# An antibody Fv against a DUF3467 protein, residue by residue

Our starting design was an antibody Fv, a heavy and a light variable domain, modelled against a DUF3467 domain-containing protein from Gammaproteobacteria.

Target sequence: MHTNLSIKDNFSSFSDEESGITVFIDSFDNIHFDIRMGDANESTLAGTIIARTDNELNKKVIELFNRYKNEKAQK

Starting design: VH: QVQLQQPGAELVKPGASVRLSCKASGYTSTDHIMYWVRQRPGQGLQSIGGIDLKSGDTNFNERFKTKATLTVDKSSSIAYLQLNSLTSEDSAVYYCTRLLVYVGGVFRSYWGQGTLVTVSA VL: DIQMTQTTSSLSASLGDRVTISCRASQDIGYDLNWYQQKPDGTVKLLIYYADLLVSGVSSRFSGSGSGTDYSLTIKNLEQEDIATYFCQQDDSLAVTFGGGTKLEIK

Backbone model:
């Protein structure tokens, strides 16, 4: 999985076709990023991450996504 | 209200083992790591390791890899630190802590009050 | 394990002073550096996270700076309640580590 998120964006989203999971990324201050995951009808907060560079943001979002996907698979 | 509850003190003999408990209550968090930190008399804070309260996955600081075992009872939200082959150098206060967690819209730290372990013949 | 070094183990200053406490990491840890205060009674409190972000409810007399390997905590307008030991701590690695601490005394 790859992403091209920017810390300059206050809102971003992407979907993973294999899992059907959509990821929503919101930031008020472009340092703290609220990461919600789910589908078009319902999403939950999966975590809040801190990033100061695009590379850091993309890395942490992918890590959080993989954890979320693994939790869903174990149900 | 977030709380980490630890027993106040343990007295143990050299060579024995001890299991310290830390009960987490009163909060929800997307951050799942519980850390254990020791502080010997007059000394600084020293991390022992951490355990993911949800998965049970552990990590250890190098010095404690053979001294310590971390476990969690997921149903009761109690984390455990077991210390083996105790010597007087293991006499310290042992804290459980959530070092940096997102709760109530902000990042905070939560610390147990610590368990004083005294290793005495 | 990443080593965190606070070369000043104790520091004495006067009320109203500005003091700066230094911390160095053995490798680049980016901004993954936190500062904790331990009062004489043993109580530990987070002051600064992510190198320079102030924890909600902590006095703005505290500020953090630095990145990479070199970090600082600054306390301005020292008050009696600032008597404590201050620790830096990295969380760039799952095996987190603390600096040795800097004990602040007010004369």
């Amino acid at each position: 999985m790859h992403t091209n998120l920017s810390i300059k964006d206050n809102f971003s989203s992407f979907s993973d076709e294999e899992s059907g999971i959509t990821v929503f990324i919101d930031s008020f201050d472009n340092i703290h990023f609220d990461i919600r995951m789910g589908d078009a009808n319902e999403s939950t907060l999966a975590g809040t991450i801190i990033a100061r560079t695009d590379n850091e943001l993309n890395k942490k979002v992918i890590e959080l996504f993989n954890r979320y996907k693994n939790e869903k698979a174990q149900k | 209200q977030v709380q980490l509850q630890q027993p106040g003190a343990e007295l143990v003999k050299p060579g024995a083992s001890v299991r310290l408990s830390c009960k987490a209550s009163g909060y929800t968090s997307t951050d799942h790591i519980m850390y254990w930190v020791r502080q010997r008399p007059g000394q600084g804070l020293q991390s022992i390791g951490g355990i993911d309260l949800k998965s049970g996955d552990t990590n250890f600081n190098e010095r404690f890899k053979t001294k310590a075992t971390l476990t969690v009872d997921k149903s009761s939200s109690i984390a455990y630190l077991q210390l083996n082959s105790l010597t007087s150098e293991d006499s310290a206060v042992y804290y459980c802590t959530r070092l940096l967690v997102y709760v109530g819209g902000v990042f905070r730290s939560y610390w147990g009050q610590g368990t004083l372990v005294t290793v005495s013949a | 394990d990443i080593q965190m070094t606070q070369t000043t183990s104790s520091l004495s200053a006067s009320l109203g002073d500005r003091v700066t406490i230094s911390c160095r990491a053995s490798q680049d840890i980016g901004y993954d550096l936190n500062w904790y205060q331990q009062k004489p009674d043993g109580t530990v409190k987070l002051l600064i996270y992510y190198a320079d972000l102030l924890v909600s409810g902590v006095s703005s007399r505290f500020s953090g700076s630095g990145s990479g390997t070199d970090y600082s905590l600054t306390i301005k307008n020292l008050e009696q309640e600032d008597i404590a030991t201050y620790f830096c701590q990295q969380d760039d690695s799952l095996a987190v580590t603390f600096g040795g601490g800097t004990k602040l005394e007010i004369k």

Every structure and binding outcome here came from prediction, and nothing was measured. Binder residues carry H: or L: for the heavy or light chain, and residues without a prefix belong to the target. Numbering runs sequentially along each chain, without an antibody numbering scheme.

The heavy chain lay across the target's strands. H:Thr30 rested on Ala46 and Gly47, H:Tyr102 on Thr48, and H:Phe107 on His32, Thr48 and Ile50. Off to one side, H:Lys54 formed a salt bridge with Glu71 on a helix.

The light chain gathered around the loop bearing Arg52, which met L:Tyr31, L:Tyr50 and L:Asp52. L:Tyr49 hydrogen-bonded to His32, and L:Asp32 sat near the similarly charged Glu56. Each trial was built on the current lead, the best design up to that point, and compared with it.

## The light chain around Ile50 and Arg52

Our first trial was L:Y49W, and the predicted association with the target was on par with the current lead's. This framework tyrosine had hydrogen-bonded to His32 and leaned on Ile50. With tryptophan, the binder adopted a different pose, and the new ring lay against Lys59 and Lys60. The tie was thus between two arrangements, and said little about how tryptophan would fit the original one. We kept the tyrosine.

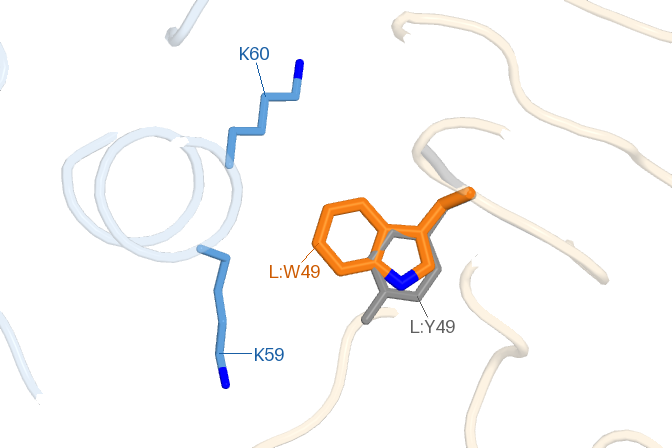
L:Y49W near Lys59 and Lys60, with the old binder laid onto the new pose, the old side chain in gray, the new one in orange and target residues in blue. The close-ups each come from a single predicted structure, whose polar contacts are dashed; the text follows the consensus of the predictions, so the two can differ.

Next came L:D32F, in CDR-L1. This variant's predicted grip was looser than before. Removing an acid from beside Glu56 might have relieved some repulsion, but the complex could no longer be placed reliably. Perhaps a bulky, nonpolar ring was a poor match for this charged patch. The starting design remained the lead.

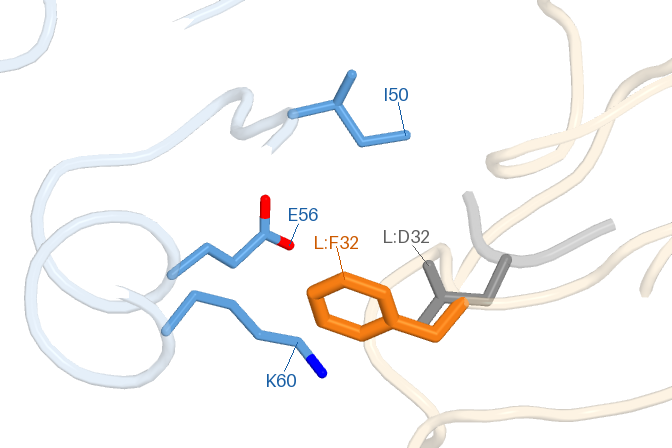
L:D32F with the target's Ile50, Glu56 and Lys60.

The third trial combined L:Y31P, L:Y49R and L:Y50K, which rendered the binder far less sticky in the prediction. L:Tyr31 had lain against Arg52, and L:Tyr49 against Ile50. L:Tyr50 had touched Ile50 too, while hydrogen-bonding to Glu56 and the backbone of Arg52. Without these rings, no dependable pose emerged. Lost aromatic surface and new positive charge near Arg52 were plausible causes, though no single replacement could be blamed. All were discarded.

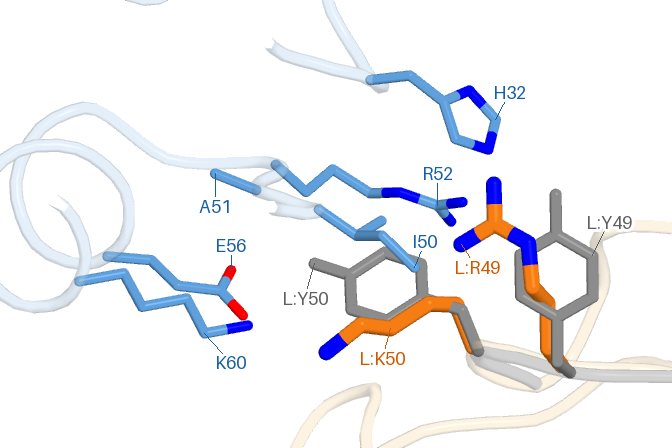
L:Y50K and L:Y49R, laid onto the earlier design's pose, with His32, Ile50, Ala51, Arg52, Glu56 and Lys60.

## CDR-H3 and the strands

We then came to H:Y102R, and predicted binding moved upward. The tyrosine had simply rested on Thr48. Arginine kept that contact, added a hydrogen bond to the same threonine and formed a salt bridge with Asp34. Its long stem and charged tip apparently suited a strand surface with an acid within reach. Elsewhere, H:Thr30 picked up Leu45, and L:Asp32 paired with Lys60. This variant became the current lead.

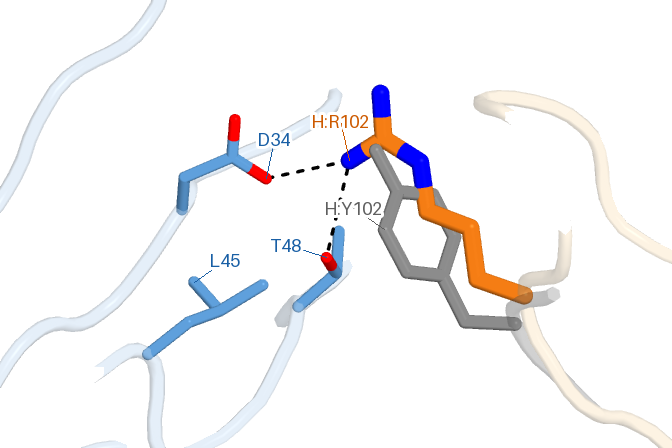
H:Y102R with the target's Asp34, Leu45 and Thr48.

For the binder carrying H:R102K, H:F107M and L:Y31R, the computed association was about level with the current lead's. Lysine kept the bridge to Asp34 but lost Thr48, and methionine retained only His32 among the phenylalanine's partners. L:Arg31 put a positive charge beside Arg52, H:Asp57 came near Glu71, and H:Lys54 let go of that glutamate. These changes looked unfavorable, so the contacts did not explain the tie. The lead stayed as it was.

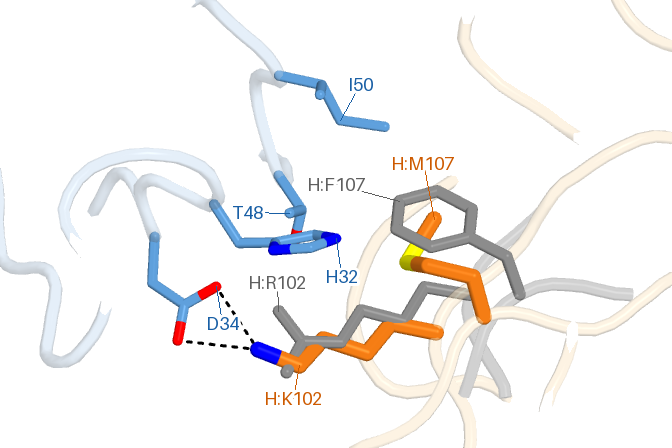
H:R102K and H:F107M with His32, Asp34, Thr48 and Ile50.

With H:L99M, the modelled grip was essentially no tighter or looser than before. Neither leucine nor methionine at this CDR-H3 position touched the target consistently, so exchanging one hydrophobic side chain for another presumably left the interface undisturbed. Leucine stayed.

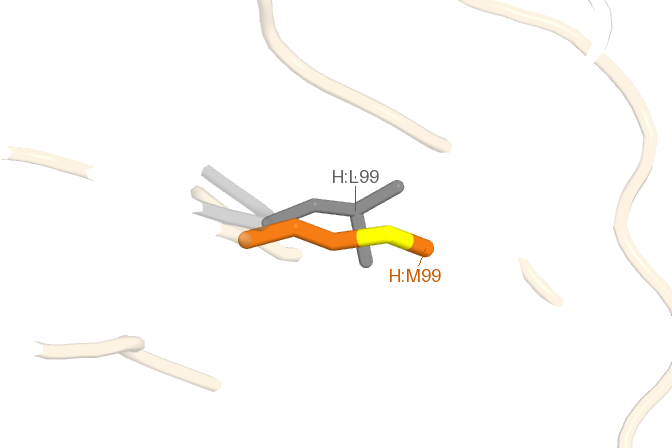
H:L99M, with no target residue close enough to be drawn.

## CDR-L2 and the target's loop

The replacement L:Y50I was predicted to make the binder much less sticky. In the current lead, the tyrosine spread across Ile50, Ala51, Arg52 and Glu56, and hydrogen-bonded to both the Arg52 backbone and Glu56. The isoleucine variant had no trustworthy placement. Isoleucine is hydrophobic, but it lacks a flat ring and a hydroxyl, so hydrophobicity alone seemed insufficient here. We did not carry it forward.

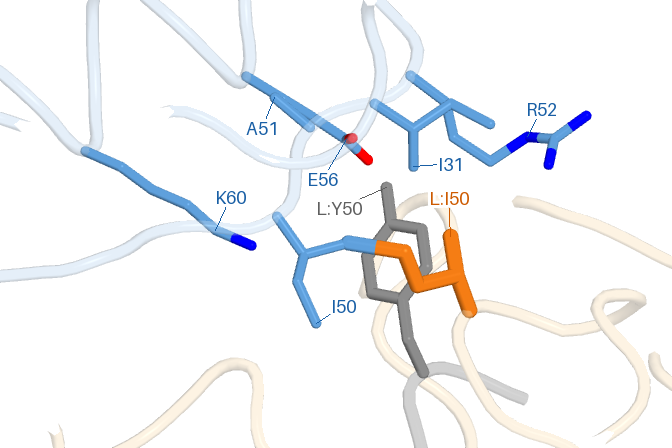
L:Y50I with Ile31, Ile50, Ala51, Arg52, Glu56 and Lys60.

Two positions along came L:D52W, and predicted binding went sharply downward. The aspartate had formed a salt bridge with the target's Arg52. Tryptophan can stack against arginine in principle, but here the model found no convincing arrangement. The lost charge pair, the added bulk or both may have been responsible. The aspartate stayed.

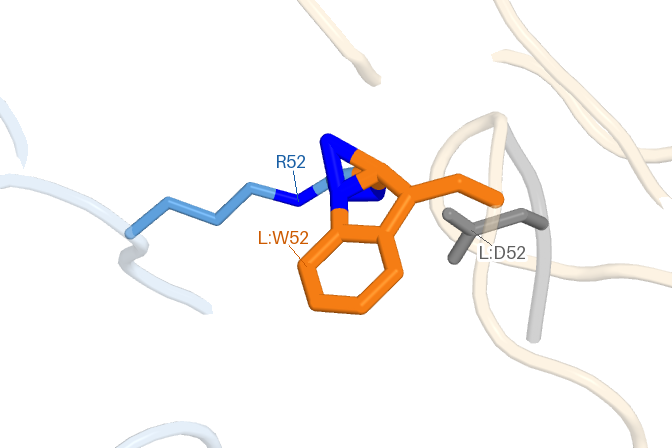
L:D52W with the target's Arg52.

## The heavy chain, from helix to strands

For the binder carrying H:H32R, in CDR-H1, the predicted association was favored over the current lead's. The histidine had only grazed Glu71. Arginine formed a salt bridge with it and also lay against Arg67, while H:Lys54 lost its snug contact with Glu71. Two arginines side by side may sound repulsive, but their flat guanidinium groups can stack, especially with an acid nearby. That combination of shape and charge probably accounted for the gain, and this became the current lead.

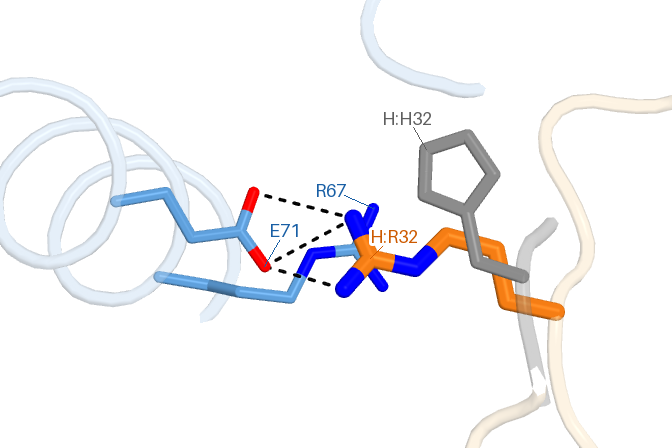
H:H32R with the target's Arg67 and Glu71.

Back in CDR-H3, the H:F107W variant's computed grip was tighter than before. Tryptophan sat on His32, Thr48 and Ile50, just as phenylalanine had. With no new partner to explain the gain, the likeliest reading was that the larger ring covered the same patch more fully. We carried the tryptophan forward.

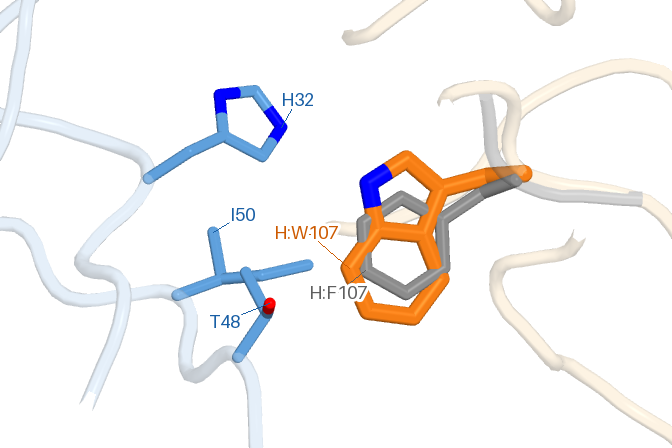
H:F107W with the target's His32, Thr48 and Ile50.

## Across both chains

In CDR-L2, L:Y50D left the binder less sticky in the model. Aspartate still touched Ile50, and it made both a backbone hydrogen bond and a salt bridge with Arg52. However, the tyrosine's contacts with Ala51 and Glu56 were gone. The new charge pair may explain why this cost less than isoleucine had, but it apparently could not replace the ring's coverage and the bond to Glu56. Tyrosine was retained.

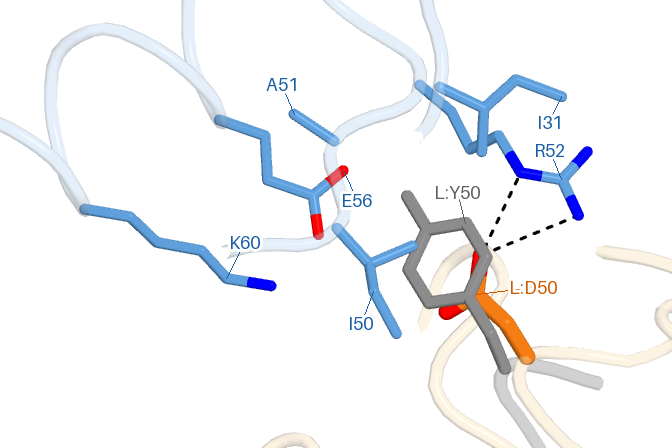
L:Y50D with Ile31, Ile50, Ala51, Arg52, Glu56 and Lys60.

The next trial joined H:S55R, H:R102T and L:Y50L, and predicted binding fell steeply. H:Ser55, in CDR-H2, had only brushed Glu71, but the other replacements removed the arginine bridging to Asp34 and the tyrosine spanning the target's loop. No reliable pose remained. Losing L:Tyr50 had been costly on its own, so we could not judge arginine at H:55 from this result. None was kept.

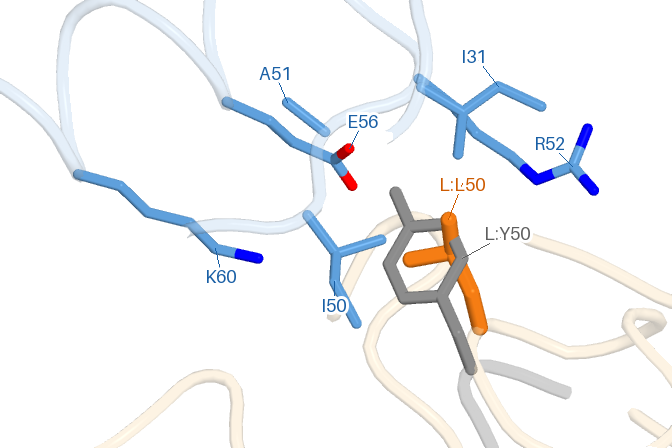
L:Y50L with Ile31, Ile50, Ala51, Arg52, Glu56 and Lys60.

With H:R32K, L:D32W and L:L53Y together, the predicted association was strongly disfavored relative to the current lead's. H:Arg32 had engaged Arg67 and Glu71, L:Asp32 had paired with Lys60, and L:Leu53 had skimmed Ile31, His32, Ile50 and Arg52. The variant could not be positioned with confidence. A large ring at L:32 recalled the earlier phenylalanine, but the effects were inseparable, and the lead was unchanged.

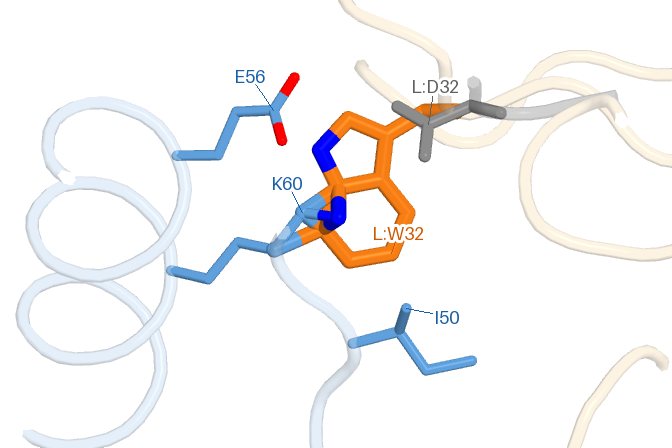
L:D32W with the target's Ile50, Glu56 and Lys60.

Then came L:D32H, L:Y49T and L:D52Q, and this variant's expected grip was far looser than before. The replaced residues had supplied salt bridges to Lys60 and Arg52, along with a hydrogen bond to His32 and contact with Ile50. Again the pose was uncertain. The new side chains were all polar, but polarity alone seemed unable to stand in for those particular pairings. We set the group aside.

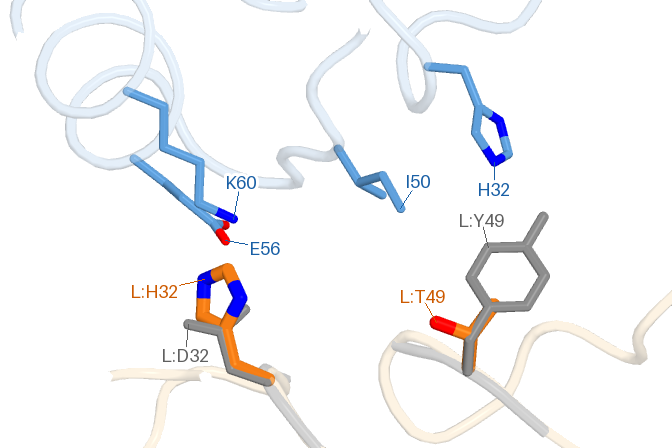
L:D32H and L:Y49T, laid onto the earlier design's pose, with His32, Ile50, Glu56 and Lys60.

## Around Arg67, Glu71 and Lys60

The charge reversal H:R32E made the binder far less sticky by prediction. One might have expected glutamate to pair with Arg67, but it made only glancing contact, and the bridge to Glu71 was gone. H:Asp52 also ended up near Glu71, and H:Thr30 lost Ala46. Gathering acids around that glutamate probably compounded the loss of the arginine's contacts. Arginine stayed.

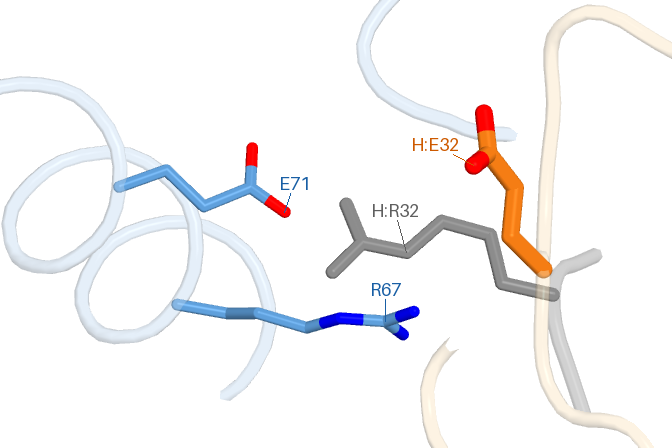
H:R32E with the target's Arg67 and Glu71.

For H:S55N, H:D57N and L:D32N together, the direction of predicted binding was upward. H:Asn55 hydrogen-bonded to Glu71, which serine had hardly reached, while H:57 had no lasting target contact before or after. L:Asn32 traded the salt bridge with Lys60 for a hydrogen bond and no longer set a negative charge beside Glu56. H:Asp52, meanwhile, came near Glu71. Neutral amides plausibly suited these surfaces of mixed charge, but the credit belonged to the group. All three entered the current lead.

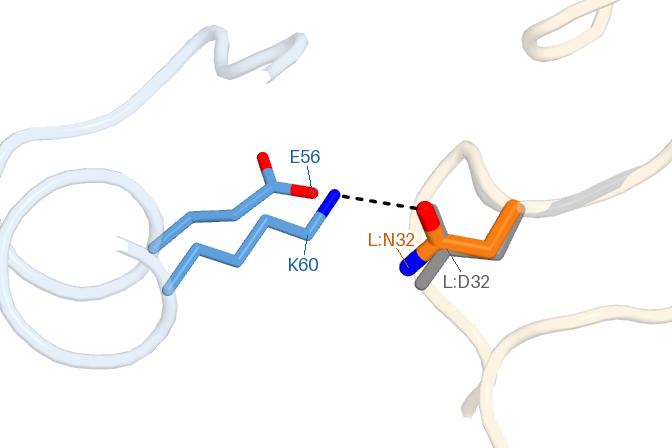
L:D32N with the target's Glu56 and Lys60.

For the binder carrying H:R32K as its only new replacement, the modelled association was heavily disfavored relative to the current lead's. Lysine kept the salt bridge with Glu71, yet it no longer lay against Arg67, and the lead's salt bridge between H:Asp52 and Arg67 disappeared. Positive charge alone was apparently not enough, and the guanidinium seemed to organize this whole cluster. We kept arginine.

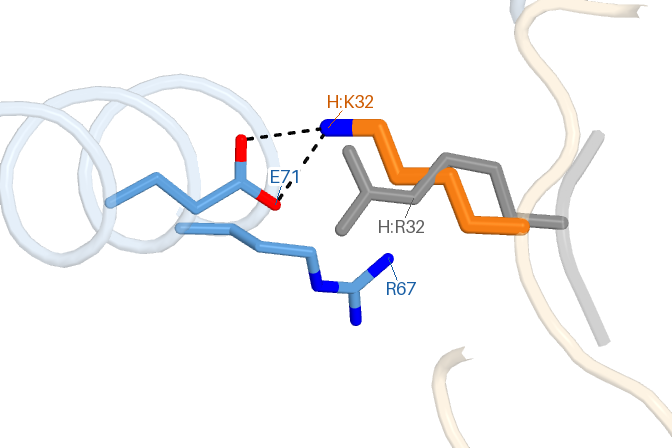
H:R32K with the target's Arg67 and Glu71.

## The assembled interface

The best design overall carried H:H32R, H:S55N, H:D57N, H:Y102R, H:F107W and L:D32N. It was predicted to bind far better than the starting design, and its interface was modelled with confidence.

Final design: VH: QVQLQQPGAELVKPGASVRLSCKASGYTSTDRIMYWVRQRPGQGLQSIGGIDLKNGNTNFNERFKTKATLTVDKSSSIAYLQLNSLTSEDSAVYYCTRLLVRVGGVWRSYWGQGTLVTVSA VL: DIQMTQTTSSLSASLGDRVTISCRASQDIGYNLNWYQQKPDGTVKLLIYYADLLVSGVSSRFSGSGSGTDYSLTIKNLEQEDIATYFCQQDDSLAVTFGGGTKLEIK

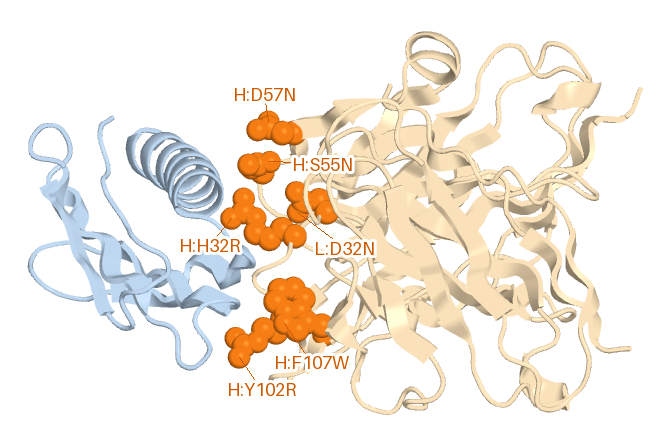
The whole final complex, with the target in pale blue, the binder in pale orange and the side chains that differ from the start as orange spheres.

So what did this target want? On the strands, the predictions favored a large aromatic at H:107, over His32, Thr48 and Ile50, and arginine at H:102 to reach both Asp34 and Thr48, with H:Thr30 resting alongside. At the helix, they favored arginine specifically at H:32, engaging Arg67 and Glu71, with H:Asp52 pairing with Arg67.

Around the target's loop, they favored tyrosine at L:50 and aspartate at L:52, flanked in this pose by the tyrosines at L:31 and L:49. Asparagines at H:55, H:57 and L:32 were favored as a set.

The predictions argued against bulky rings at L:32 or L:52, against giving up L:Tyr50, and against lysine or glutamate at H:32. Across this interface, they favored side chains whose shape and polar groups could serve neighboring target residues at once.